The target is small ribosomal subunit protein uS7 from Synechococcus sp.

Target sequence: MSRRNAAVKRPVLPDPQFNNRLATMLVARLMKHGKKSTAQRILSDAFSLIGERTGGDPIELFETAVKNATPLVEVRARRVGGATYQVPMEVRQERGTAMALRWLVSFSRARNGRSMAQKLAGELMDAANEAGSAVRKREETHKMAEANKAFAHYRY

Starting minibinder sequence: GEFEEKARELFLQQQRENDALYQKAKEEIEASGDDDDIEDLEDDFYDKLTDLGIKMYKKFEKLKAAQ

All structures and binding changes here are computed, not measured, and reflect how a prediction model judges each variant's interface.

Q: Which binds the target more strongly, the F11Y variant or the incumbent, here the starting design?

A: The incumbent, by a wide predicted margin. F11, on the binder's first helix, nestles among target Y85, F151, A152 and R155. With tyrosine there, the model cannot place the binder reliably. The added hydroxyl may be costly to bury in this largely nonpolar pocket.

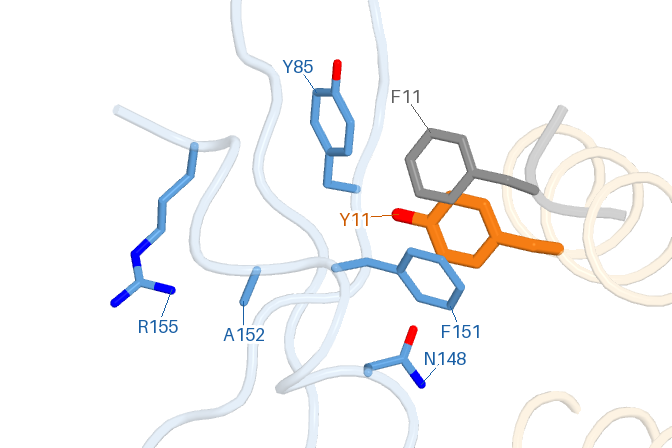
F11Y, with the old side chain in gray, the new one in orange, and target Y85, N148, F151, A152 and R155 in blue. The close-ups each come from a single predicted structure, whose polar contacts are dashed; the description keeps to bonds found in a majority of the models.

Q: Does the L52M variant bind less well than the incumbent?

A: Yes, it is predicted to bind less well. Leucine and methionine at this second-helix position both only graze target Q86, and binder Y46 even gains a hydrogen bond to target R76. The contacts do not explain the decline.

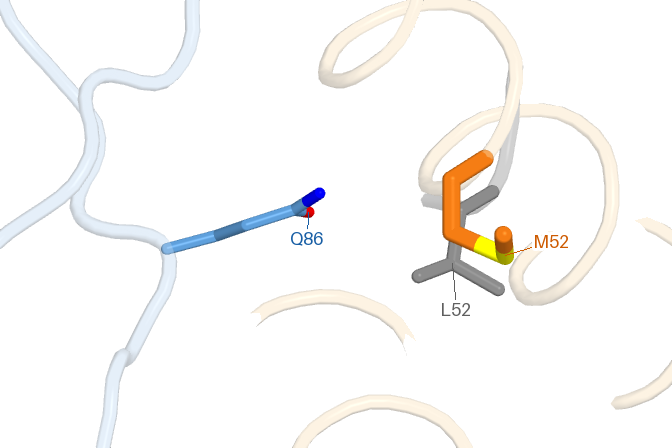
L52M beside target Q86.

Q: What does Y22E do to binding?

A: It severely impairs predicted binding. The binder's Y22, on the first helix, lies against target R79. Glutamate could in principle pair with that arginine, but it makes no lasting target contact, and binder R8 and Q15 lose their contacts too. A broad ring seems to suit this spot better than an opposite charge.

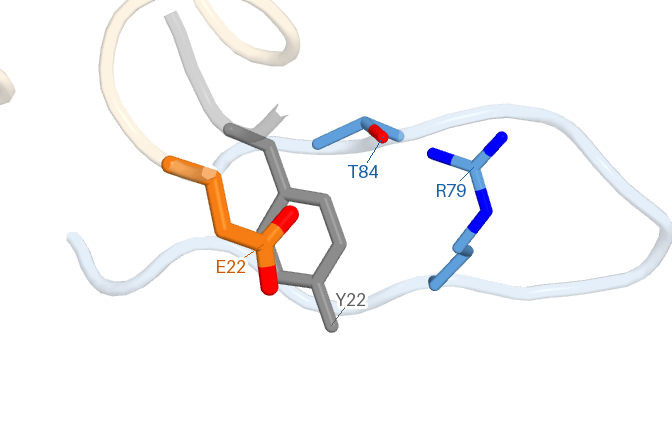
Y22E with target R79 and T84.

Q: Is it correct to say that G53L outperforms the incumbent?

A: No, it is predicted to do far worse. G53, on the binder's second helix, lightly brushes target Q86 and M144, and the leucine variant has no dependable docked arrangement. Glycine probably lets the helix approach the target closely, leaving no room for a bulky side chain.

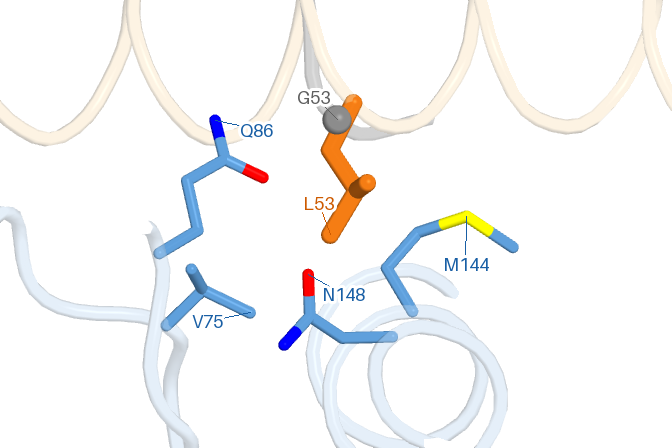
G53L with target V75, Q86, M144 and N148.

Q: What impact does I38D have on binding strength?

A: Predicted strength is essentially unaffected. Neither residue at this second-helix position keeps in contact with the target, which may be why so large a chemical change is tolerated. The swap is not kept.

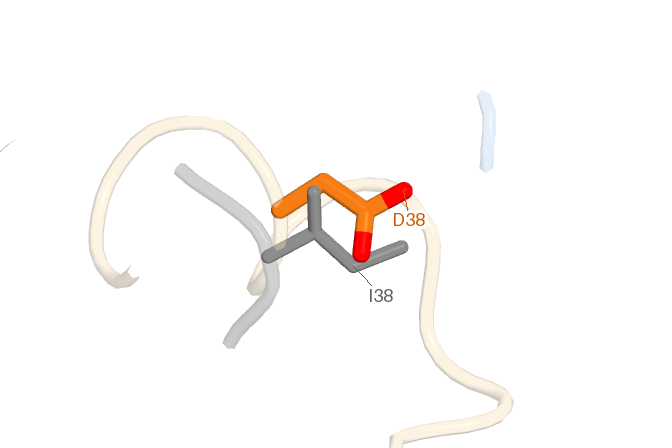
I38D, with the old binder laid onto the new pose and no target residue near enough to draw.

Q: Could E39G cost the binder some of its grip?

A: No, the modelled grip stays about the same, and the incumbent remains. Position 39, on the binder's second helix, holds no target contact before or after. Elsewhere, binder D47 gains a salt bridge to target R95, while binder D43 lets go of target R102 and binder R8 loses its hydrogen bond to the backbone of target R155.

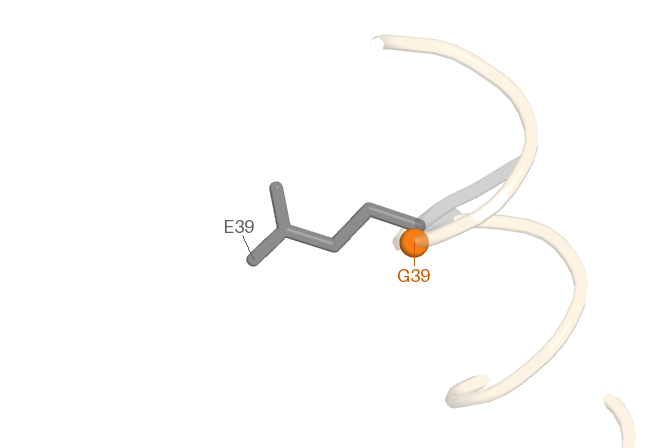
E39G, with the old binder superimposed on the new pose and no target residue within drawing range.

Q: Which binds more strongly, the D19Q variant or the incumbent?

A: The incumbent is predicted to be stronger. D19, on the binder's first helix, forms a salt bridge with target R79 and hydrogen bonds to both the backbone and side chain of target T84. Neutral glutamine keeps only the side-chain hydrogen bond, suggesting that aspartate's charge and short reach are useful here.

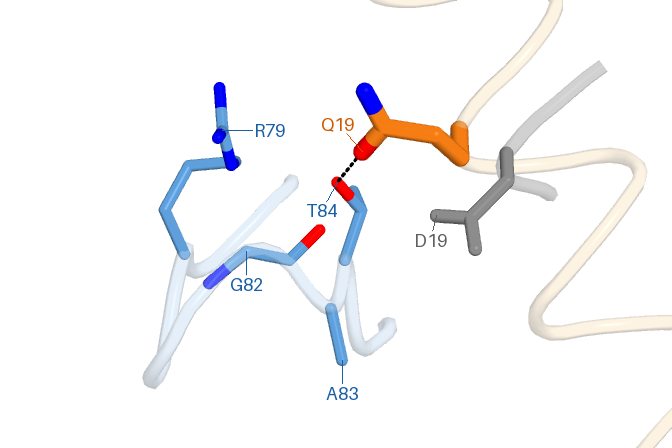
D19Q with target R79, G82, A83 and T84.

Q: Does the L10F variant bind less well than the incumbent?

A: Yes, its computed binding is weaker. L10, on the binder's first helix, rests against target F151, whereas phenylalanine finds no stable contact. Neighbouring binder F11 also loses touch with target Y85 and A152, and binder R8 loses its hydrogen bond. The larger ring may disturb the fit of this whole stretch.

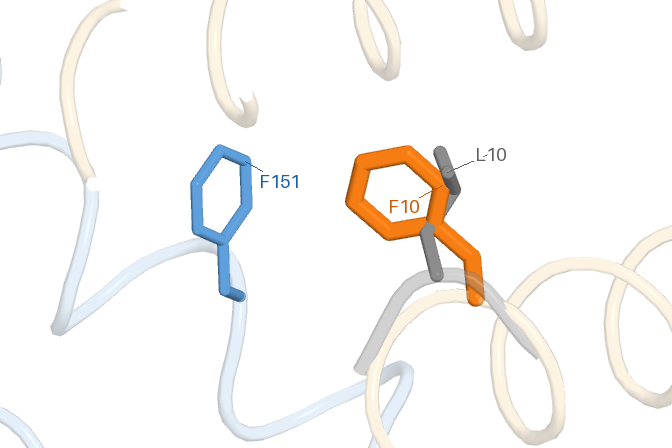
L10F beside target F151.

Q: What does F11W do to binding?

A: It greatly impairs predicted binding. Tryptophan still meets target Y85 but gives up target F151, A152 and R155, and binder Q15 loses its own contact with that tyrosine. Together with F11Y, this trial suggests a pocket fitted to phenylalanine, with little tolerance for extra bulk or polarity.

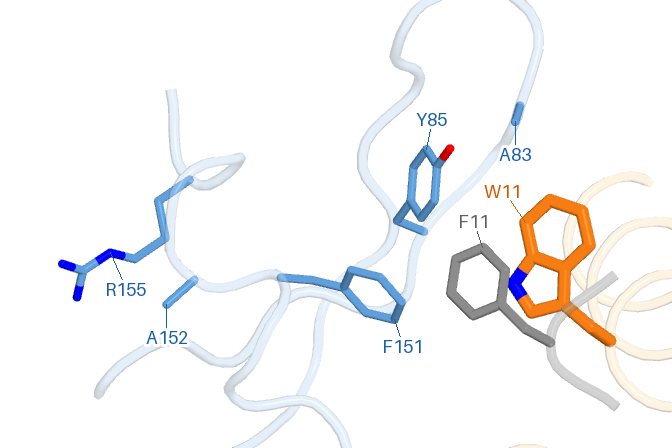
F11W with target A83, Y85, F151, A152 and R155.

Q: Is it correct to say that F45L outperforms the incumbent?

A: No, it falls far short in the prediction. F45, on the binder's second helix, presses against target A77, and with leucine the model finds no convincing complex. Being hydrophobic is apparently not enough: covering a residue as small as alanine may take the reach and flat face of a ring.

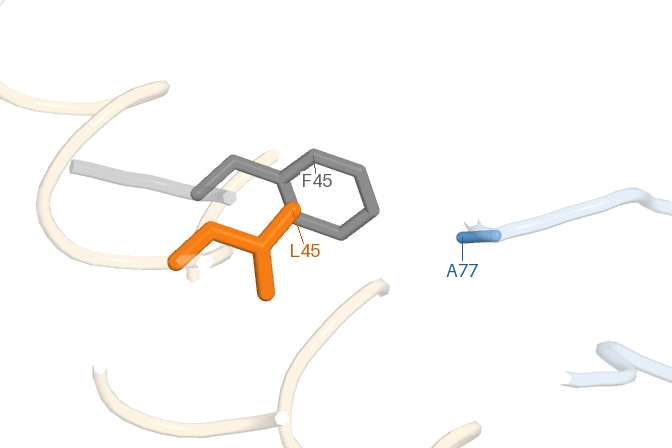
F45L beside target A77.

Q: How does E39V affect binding strength?

A: Computed strength hardly moves. Valine, like glutamate, makes no persistent target contact. The hydrogen bond from binder R8 to target R155 disappears again with no evident penalty, so it looks dispensable. The incumbent stays.

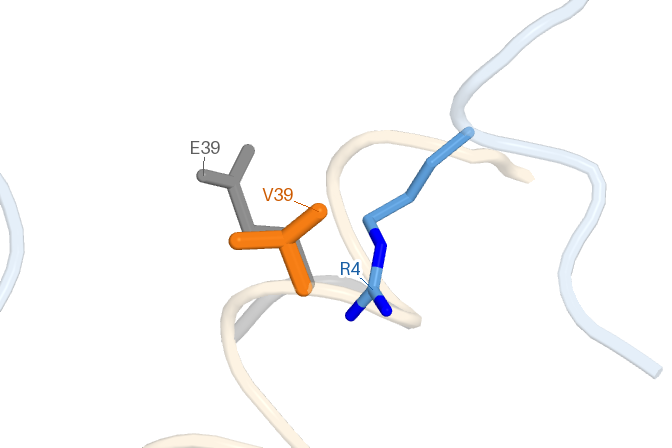
E39V with target R4, the old binder overlaid on the new pose.

Q: Could N18L cost the binder some of its grip?

A: Yes, the predicted grip loosens sharply. N18, on the binder's first helix, hydrogen bonds to target Q86 and the backbone of target T84. Leucine touches both residues but can make neither bond, and binder F3, R8 and F11 each lose a contact as well. The target's polar groups here probably need a polar partner once they are covered.

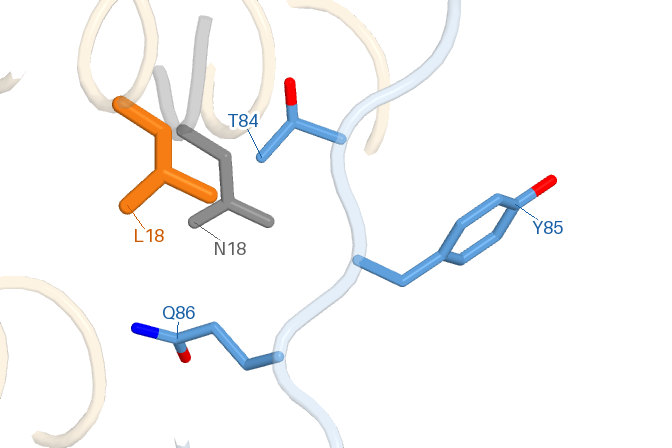
N18L with target T84, Y85 and Q86.

Q: Which binds more strongly, the E39Q variant or the incumbent?

A: Neither; they look equivalent in the prediction. Glutamine removes the charge and, like the other residues tried at binder position 39, does not settle against the target. The starting design is still the incumbent.

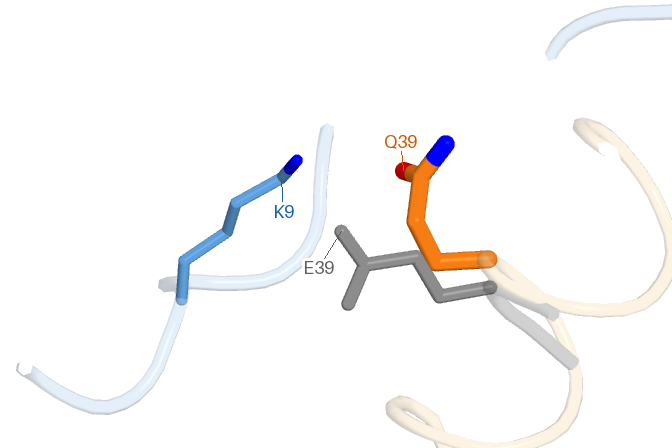
E39Q with target K9, the old binder laid onto the new pose.

Q: Does the Q15L variant bind less well than the incumbent?

A: No, it is predicted to bind better, and it becomes the incumbent. Both side chains at this first-helix position lie against target Y85, but leucine plausibly offers the ring a better nonpolar surface. Binder Y22 also gains contact with target T84 and binder Y46 hydrogen bonds to target R76, although binder D19 loses its bond to the backbone of target T84. Unlike N18L, this swap replaces an amide that makes no hydrogen bond to the target.

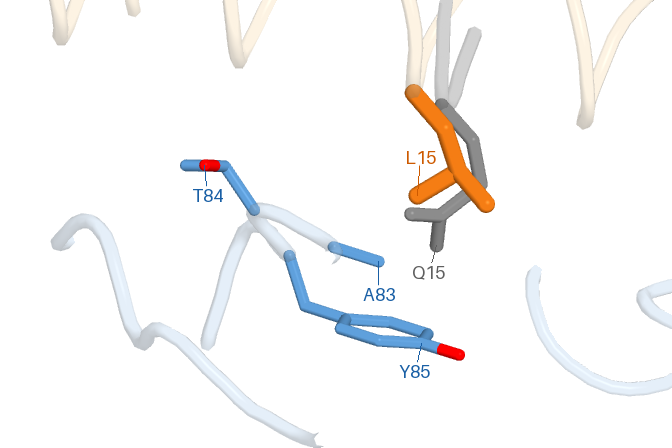
Q15L with target A83, T84 and Y85.

Q: What does L52Y do to binding when added to Q15L?

A: It impairs modelled binding severely and is dropped. Binder L52 only skims target Q86, yet tyrosine leaves the binder without a trustworthy placement. Since methionine also does worse, leucine may help the binder's helices fit together, though the target contacts cannot establish this.

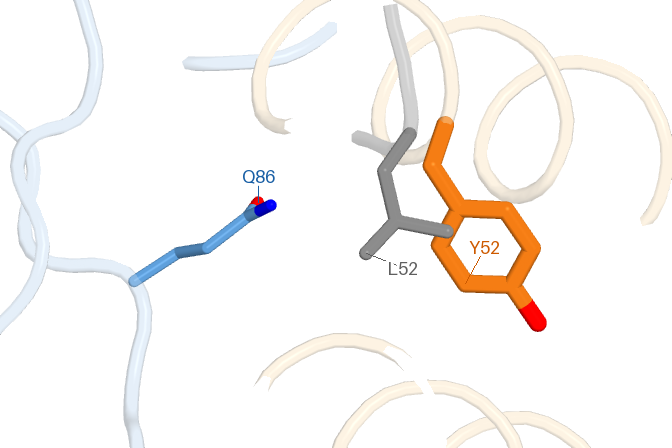
L52Y beside target Q86.

Q: Is it correct to say that the D47E variant outperforms the incumbent?

A: Yes, its predicted binding is stronger, and the swap is carried forward with Q15L. D47, on the binder's second helix, has a salt bridge with target R102 and a hydrogen bond to target W103. Glutamate only brushes those residues and target K137. Its longer side chain may sit more comfortably in this positively charged region, but the contacts do not account for the gain.

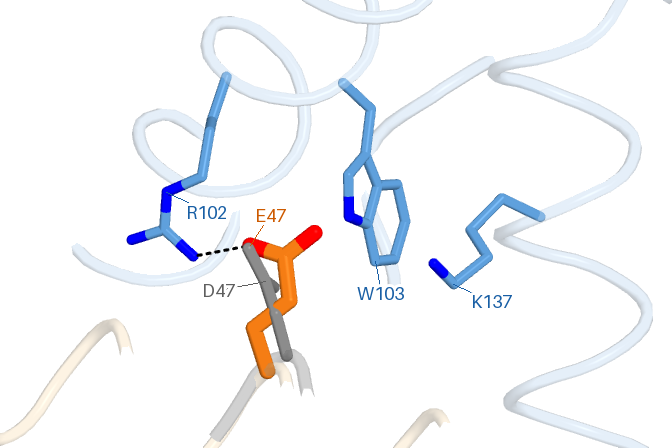
D47E with target R102, W103 and K137.

Q: Which design is best overall?

A: Q15L+D47E, which has a confidently modelled interface and is predicted to bind far better than the starting design.

Final sequence: GEFEEKARELFLQQLRENDALYQKAKEEIEASGDDDDIEDLEDDFYEKLTDLGIKMYKKFEKLKAAQ

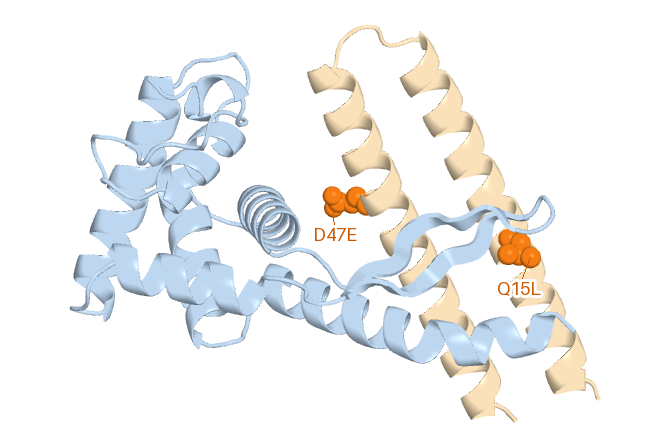
The whole final complex, with the target in pale blue, the binder in pale orange and the Q15L+D47E side chains as orange spheres.

Q: What does this target want from a binder?

A: On the binder's first helix, the predictions favor closely fitted nonpolar side chains against the target's aromatic residues: L10 against target F151, F11 in the pocket lined by target Y85 and F151, and L15 against target Y85. Further along, they favor specific polar partners, with binder N18 hydrogen bonding to target T84 and Q86 and binder D19 pairing with target R79, which the ring of binder Y22 also covers.

On the second helix, they favor phenylalanine at 45 over target A77, leucine at 52, tiny glycine at 53, and glutamate rather than aspartate at 47. Binder L49, I54, Y57 and F60 add nonpolar contacts, and binder D43, D51 and K58 add salt bridges, though no trial tests them.

The predictions argue against enlarging binder positions 10, 11 or 53, replacing the leucine at 52, removing the rings at 22 or 45, and sacrificing the polar contacts at 18 or 19. Binder positions 38 and 39 tolerate the swaps tried but offer no predicted gain.